# Side-chain replacements in a nanobody against a plasmid stabilization protein

The target is a plasmid stabilization system protein from Pseudomonadota, possibly a single domain of it. The binder, a nanobody, sits on a mostly helical site.

Target sequence: MLIELKWTSKALSDLARLYEFLAPVNKPATAKAVQTLTKAPTILLTNPRIGEQLFQFEPREVRRILVGEYEVRYEIQDSVIYVLRLWHTREDR

Starting nanobody: DVQLVESGGGLVQPGGSLRLSCAASGFTFGDYSMGWFRQAPGKEREFIGTIVRDGDFTWYAVSEKGRFTISRDNSKNTLYLQMNSLRPEDTAVYYCARNDFSRLGDTFEYWGQGTLVTVSS

Modelled complex:
């Protein structure tokens, strides 16, 4: 399957935000979390629809996966997966 | 009070390298994530990548494919962009920016004046 994974600028900024807000509390755990989050979307290249569909975004196919305490929101379009946003599950969004 | 001043731009041949610097003043540089952007003539400003305040993590836009490296030296209040294997498509004004995070996302409200990079035979 020729699916491509792309990170939006907003998703990359979310990684930085998660690190900056959480590292003061526990830097080693936060560093490990952002490393895991950076790699986690690669599972979508072989299992693009494993995430729960978010139907409020129709006709866009937007889904989410949970990675530990974090949510990764992504979109599938034209054989490309776009990582849209990342949040800690306890964030007010 | 916040100032960001880019330098290191110039004319370079295809395949060459440049290191851009961004000198920061008027704020505590080590407290902020930073980003690099570029704008080619007639095009929209393009995100290159971002680096966290302590320099331990960087993330890059996909199109750069490992040619660019962002680093920082907080003791010198300086952000860097190392650009290798330059191509004519890299011709642009390069900007550094400070990321002022909010609950709604990132905001890059403070920018330098830019430094011109021209890649041409």
């Amino acid at each position: 399957m020729l699916i491509e994974l792309k990170w939006t600028s907003k998703a990359l900024s979310d990684l930085a935000r998660l690190y900056e807000f959480l590292a003061p509390v526990n830097k080693p755990a936060t560093a490990k979390a952002v490393q895991t989050l950076t790699k986690a979307p690669t599972i979508l290249l072989t299992n693009p629809r494993i995430g729960e569909q978010l139907f409020q975004f129709e006709p866009r196919e937007v889904r989410r996966i949970l990675v530990g305490e974090y949510e990764v929101r992504y979109e599938i379009q034209d054989s490309v997966i776009y990582v849209l946003r990342l949040w800690h599950t306890r964030e007010d969004r | 009070d916040v100032q960001l001043v880019e330098s290191g731009g110039g004319l370079v041949q295809p395949g060459g390298s440049l290191r851009l610097s961004c000198a920061a003043s008027g704020f505590t540089f080590g407290d902020y994530s930073m980003g690099w952007f570029r704008q080619a003539p007639g095009k929209e400003r393009e995100f290159i990548g971002t680096i966290v305040r302590d320099g331990d993590f960087t993330w890059y836009a996909v199109s750069e494919k490992g040619r660019f490296t962002i680093s920082r030296d907080n003791s010198k209040n300086t952000l860097y962009l190392q650009m290798n294997s330059l191509r004519p498509e890299d011709t642009a004004v390069y900007y550094c920016a400070r990321n002022d995070f909010s609950r709604l996302g990132d905001t890059f409200e403070y920018w330098g004046q830019g430094t011109l990079v021209t890649v041409s035979s």

The site includes helical target residues within S9 to F21 and K27 to T38, plus R85 on a strand. Numbering is sequential along each chain and follows no antibody scheme. All structures and binding effects here are computed, not measured. Each step makes a replacement in the running best nanobody and is compared with it.

## Step 1: R53K

R53K changes a CDR2 arginine that meets target E20 through packing, hydrogen bonds and a salt bridge. Predicted affinity is far lower, and no reliable pose emerges. Lysine keeps the positive charge, so charge alone is apparently not enough here.

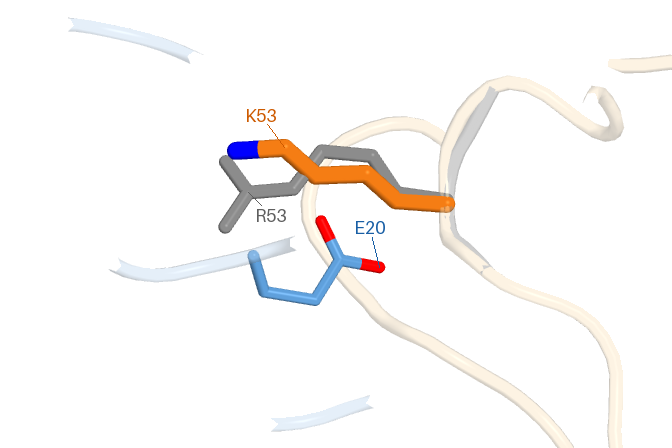
R53K laid onto the earlier pose near target E20, with the old side chain gray, the new one orange and target residues blue. In every panel, a dashed line is a polar contact in that particular model; only those that persist from model to model count as bonds in the text.

## Step 2: V52F

V52F enlarges a CDR2 valine resting on target A16, Y19 and E20. The variant underperforms badly in silico and cannot be placed with confidence. A phenyl ring probably needs more room than this helical surface leaves.

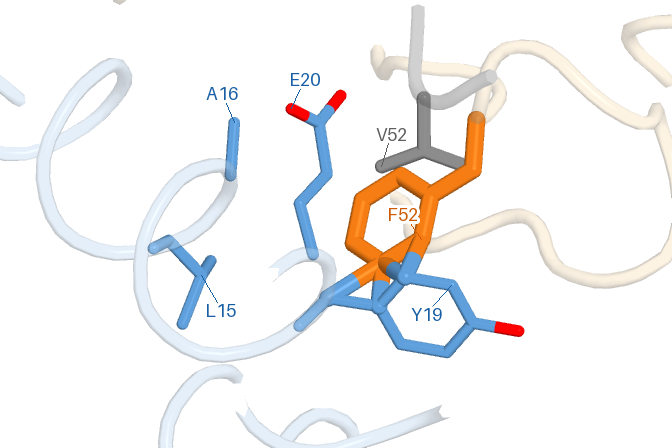
V52F with target L15, A16, Y19 and E20.

## Step 3: N99Y

In CDR3, N99Y replaces an asparagine hydrogen-bonded to target S13. Predicted affinity is about the same, so the running best stays.

The tyrosine lies against target L12 and A16. Binder F37 gains packing on L12, and binder E44 a salt bridge to target K6, while binder F47 and V52 lose contact with target S9 and A16, respectively. The hydrogen bond from binder D54 to target Y19 also goes. Gains and losses plausibly cancel.

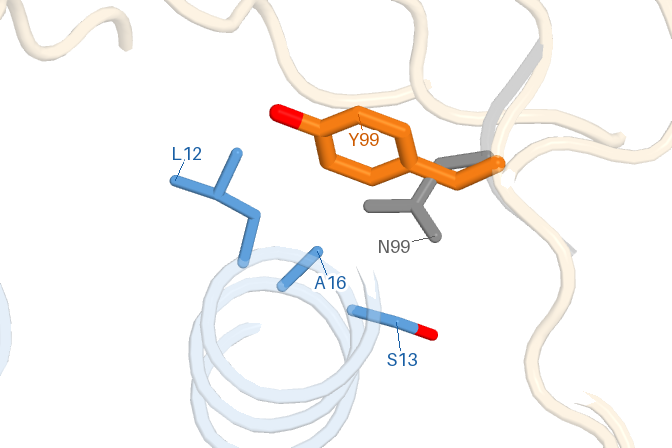
N99Y with target L12, S13 and A16, the old binder laid onto the new pose.

## Step 4: V52Y

V52Y puts tyrosine where valine touches target A16, Y19 and E20. This is predicted to destabilize the complex greatly, leaving its geometry uncertain. As with phenylalanine, bulk is a likely problem, and the hydroxyl brings no evident relief.

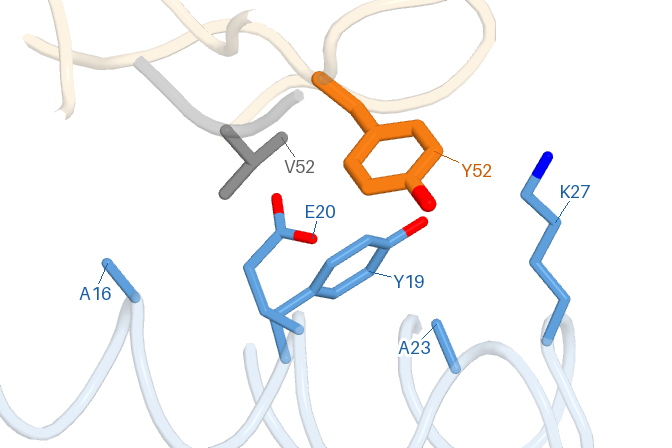
V52Y with target A16, Y19, E20, A23 and K27.

## Step 5: V52D

V52D brings a negative charge to the same contact with target A16, Y19 and E20. The variant roughly matches the running best in silico and is not carried forward.

The pose shifts. Aspartate packs against and hydrogen-bonds to target Y19 and forms a salt bridge with target K27. Contacts appear elsewhere with target L12, R17 and T42, but binder R53 loses part of its hold on E20, and binder F47 leaves target S9. The new interactions seem only to repay these losses.

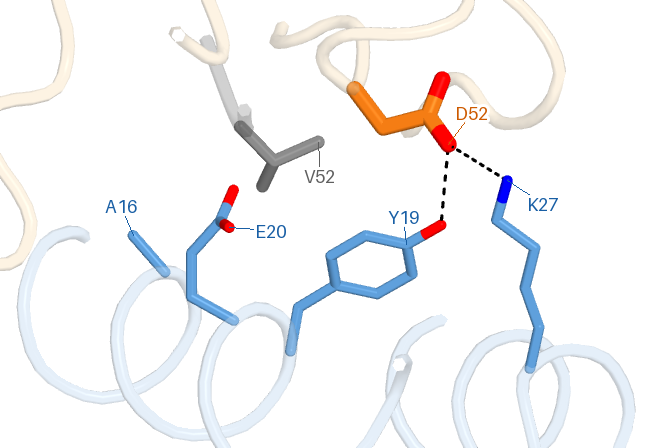
V52D with target A16, Y19, E20 and K27.

## Step 6: N99E

N99E swaps the asparagine bonded to target S13 for a longer, acidic residue. Predicted affinity is much lower, with no dependable model of the complex. One possible cause is a charge partly buried without a positive partner.

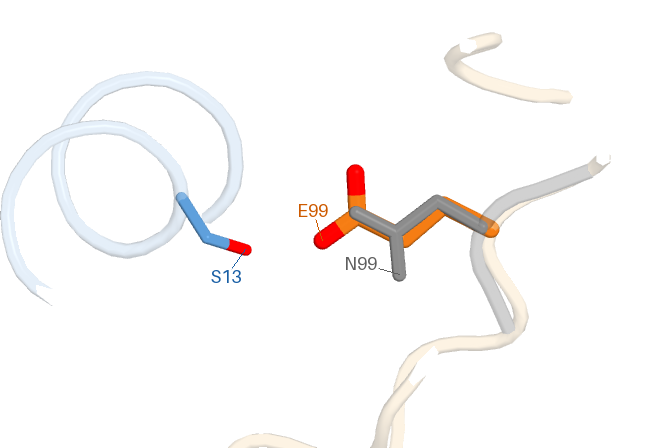
N99E laid onto the earlier pose beside target S13.

## Step 7: S33K

In CDR1, S33K replaces a serine hydrogen-bonded to target E20. The variant underperforms by a wide margin in silico, and its placement is unresolved. Lysine could in principle pair with glutamate, but it may be too long for a gap that serine already spans.

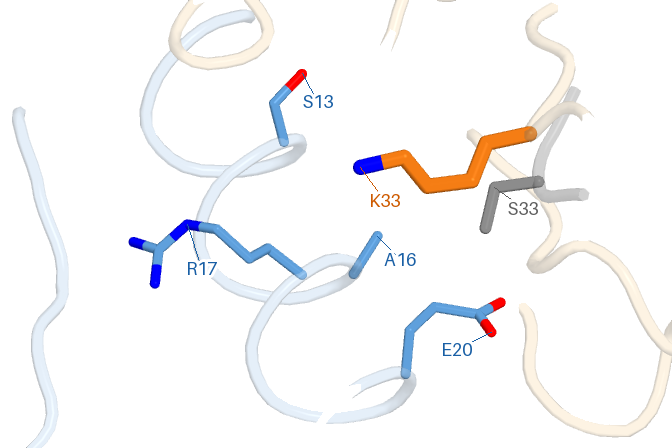
S33K with target S13, A16, R17 and E20.

## Step 8: W59D

W59D replaces a CDR2 tryptophan that covers target L12, L15, A16 and V34 and hydrogen-bonds to T38. The change is predicted to destabilize the complex severely, and no credible pose remains. A small, charged side chain is probably a poor cover for this hydrophobic patch.

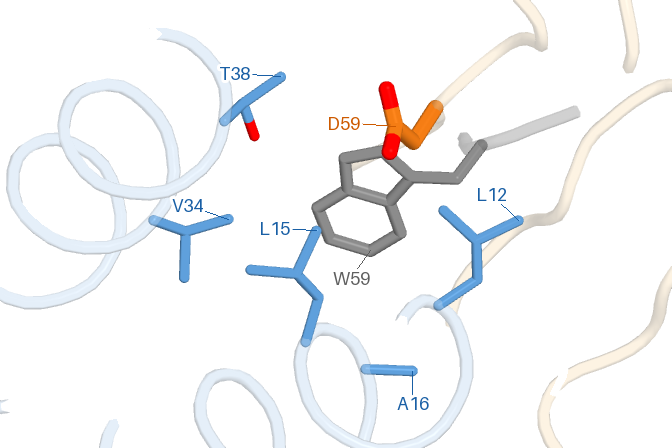
W59D with target L12, L15, A16, V34 and T38.

## Step 9: T50K

T50K alters a CDR2 threonine that only grazes target L12 and A16. Predicted affinity is far lower, and the new contacts cannot be established. Even a lightly engaged position may lack room for a long, charged chain beside nonpolar residues.

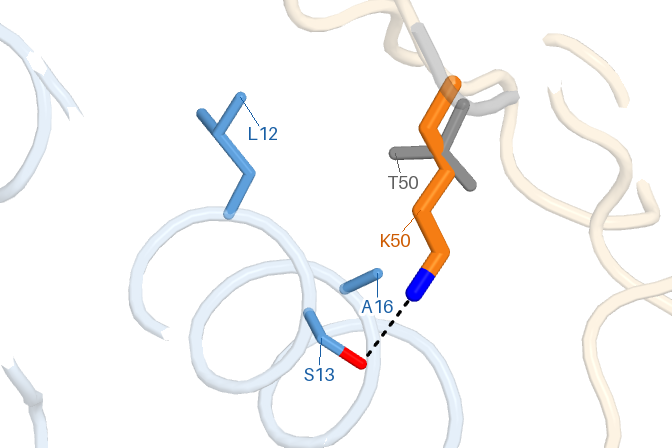
T50K with target L12, S13 and A16.

## Step 10: V52N

V52N sets a neutral amide where valine meets target A16, Y19 and E20. In silico it underperforms heavily, without a trustworthy pose. Asparagine may give up valine's nonpolar packing while lacking the charge that lets aspartate pair with target K27.

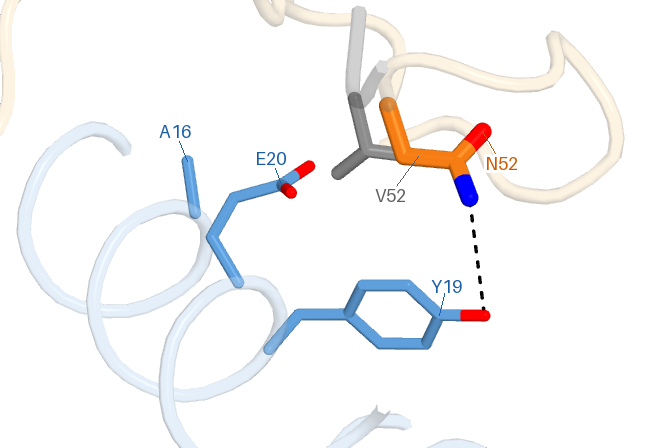
V52N with target A16, Y19 and E20.

## Step 11: W59M

W59M puts a flexible hydrophobic chain in place of the tryptophan contacting target L12, L15, A16, V34 and T38. Predicted affinity is sharply lower, and the binding mode is unclear. Hydrophobicity alone seems insufficient: the broad ring, its hydrogen bond or both probably matter.

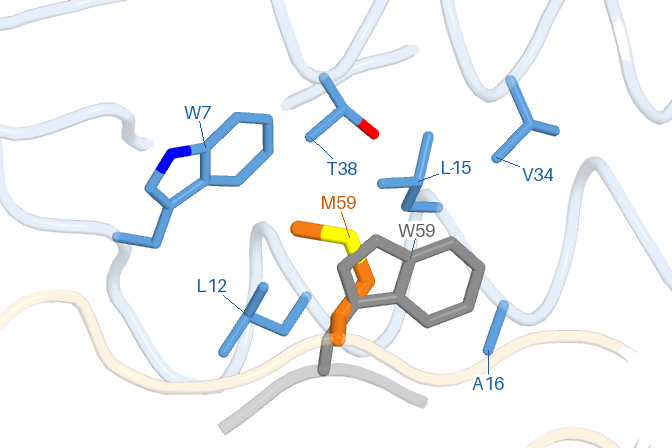
W59M with target W7, L12, L15, A16, V34 and T38.

## Step 12: V52I

V52I adds a single carbon to the valine lying against target A16, Y19 and E20. It is predicted to destabilize the complex strongly. No firm pose is available to explain so large an effect, though a tight space would fit the results for the aromatic replacements.

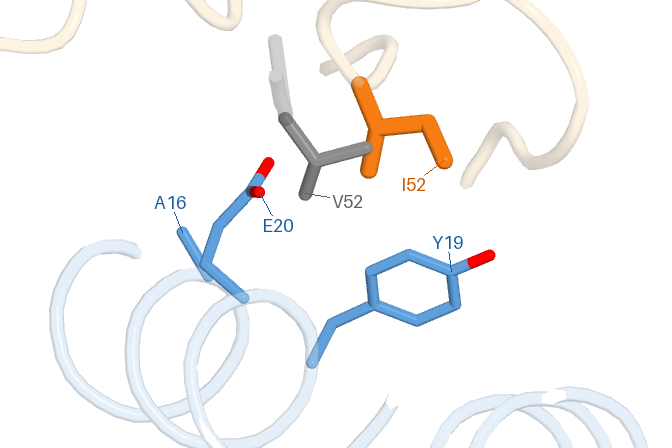
V52I with target A16, Y19 and E20.

## Step 13: D54G

D54G removes a CDR2 side chain that packs against and hydrogen-bonds to target Y19 and forms a salt bridge with target K27. The variant greatly underperforms in silico and has no convincing placement. Losing those interactions is the likely cause, perhaps along with a more flexible loop.

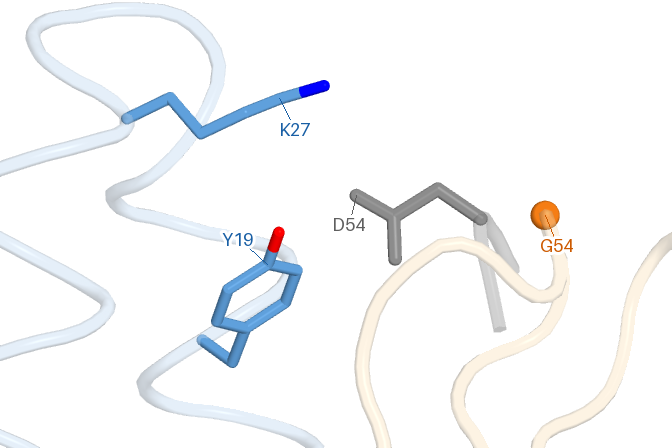
D54G with target Y19 and K27.

## Step 14: S33D

S33D substitutes aspartate for the serine bonded to target E20. Predicted affinity is much lower, and the arrangement of the chains is uncertain. Repulsion between neighboring carboxylates may have replaced a hydrogen bond.

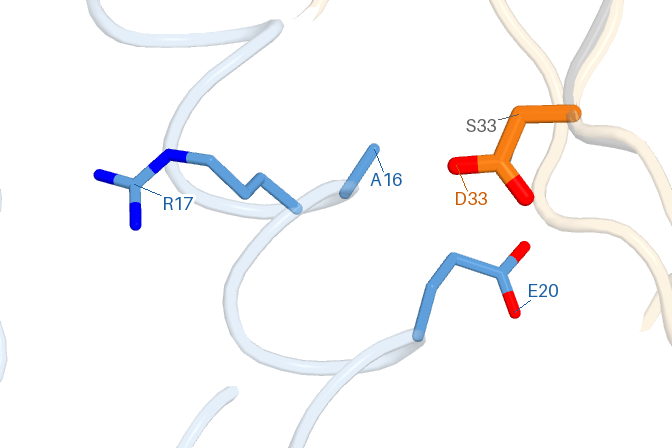
S33D laid onto the earlier pose near target A16, R17 and E20.

## Step 15: L104G

In CDR3, L104G removes a leucine side chain that just brushes target R85. The variant outperforms the running best in silico and takes its place. Glycine makes no consistent target contact in this model, so contacts do not explain the gain. Less bulk or more backbone freedom may help the loop settle.

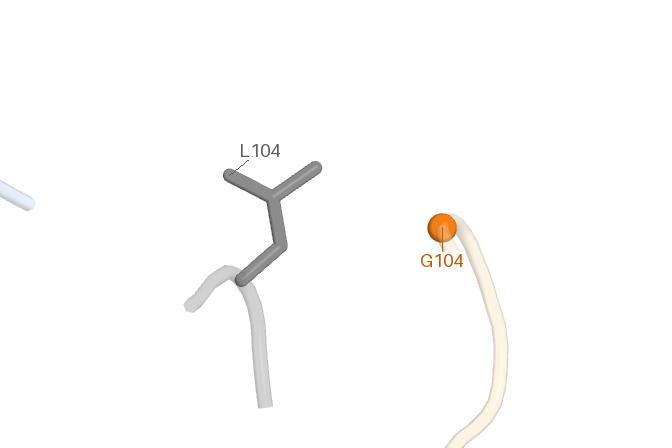
L104G, the old binder laid onto the new pose, with no target residue close enough to draw.

## Step 16: D54R

With L104G carried forward, D54R reverses the charge of the aspartate that bonds to target Y19 and pairs with K27. This is predicted to destabilize the complex greatly, and no reliable pose is found. Arginine may repel K27, and together with the glycine result this suggests that the carboxylate itself matters.

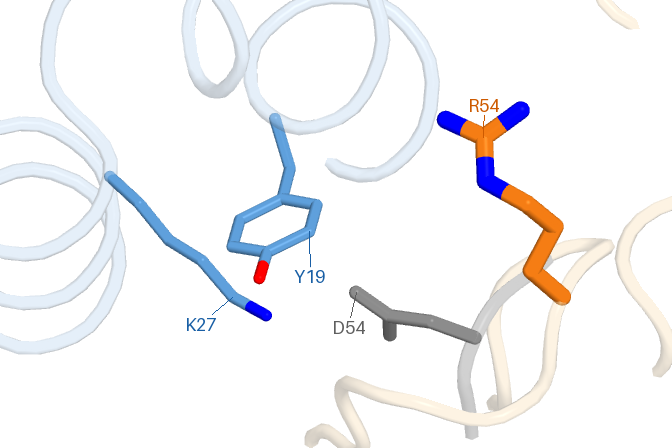
D54R with target Y19 and K27.

## Step 17: R53S

R53S shortens the arginine that engages target E20 through packing, a salt bridge and a backbone hydrogen bond. Predicted affinity is far higher, making R53S+L104G the running best.

Serine keeps the backbone bond and adds a side-chain hydrogen bond to E20. Binder D54 regains packing on target Y19, while binder T50 and V52 lose contact with target L12 and E20, respectively. A short hydroxyl may hold E20 at less cost in flexibility than a long cation, consistent with the lysine result.

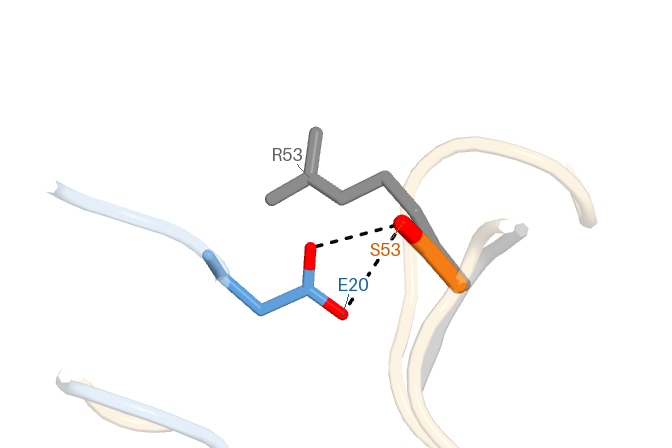
R53S with target E20.

## Step 18: S33K

S33K is now tried on R53S+L104G, where binder S33 still hydrogen-bonds to target E20. The variant underperforms severely in silico, with no well-defined pose. Removing the arginine at position 53 apparently does not make lysine a better fit.

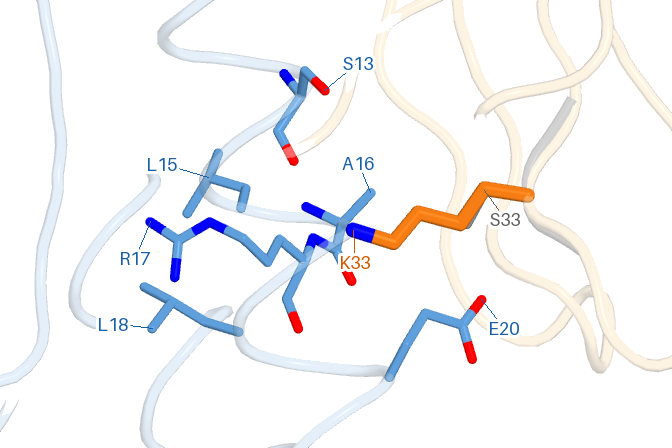
S33K laid onto the earlier pose near target S13, L15, A16, R17, L18 and E20.

## What this target wants from a binder

The best design overall is R53S+L104G, with far higher predicted affinity than the start. Its interface is modelled with moderate confidence and includes a backbone hydrogen bond from binder G104 to target R85, which was not a steady contact when glycine was introduced.

Final nanobody: DVQLVESGGGLVQPGGSLRLSCAASGFTFGDYSMGWFRQAPGKEREFIGTIVSDGDFTWYAVSEKGRFTISRDNSKNTLYLQMNSLRPEDTAVYYCARNDFSRGGDTFEYWGQGTLVTVSS

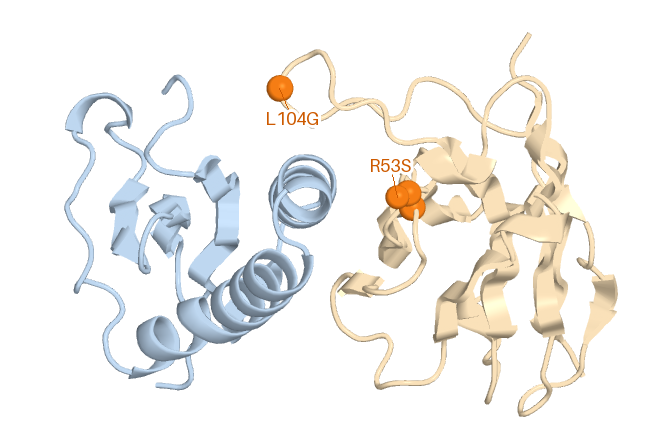
The whole final complex, with the target pale blue, the binder pale orange and side chains that differ from the start as orange spheres.

The predictions favor aromatic cover for the helical surface. Binder W59 spans the hydrophobic patch around target L15 and V34, where neither aspartate nor methionine substitutes. Binder F47, F57 and F101 add packing, though none was varied.

Around target E20, they favor small hydrogen-bond donors, namely serine at binder positions 33 and 53. Target K27 pairs with binder D54 and D56, and D54 also engages target Y19. Binder position 52 suits valine, or aspartate in a shifted pose. Position 99 accepts asparagine or tyrosine, and glycine is preferred to leucine at 104.

The predictions argue against larger side chains or asparagine at 52, lysine at 33, 50 or 53, aspartate at 33, glutamate at 99, and loss of the acid at 54. Even chemically conservative replacements, such as V52I and R53K, can carry a large predicted cost at this site.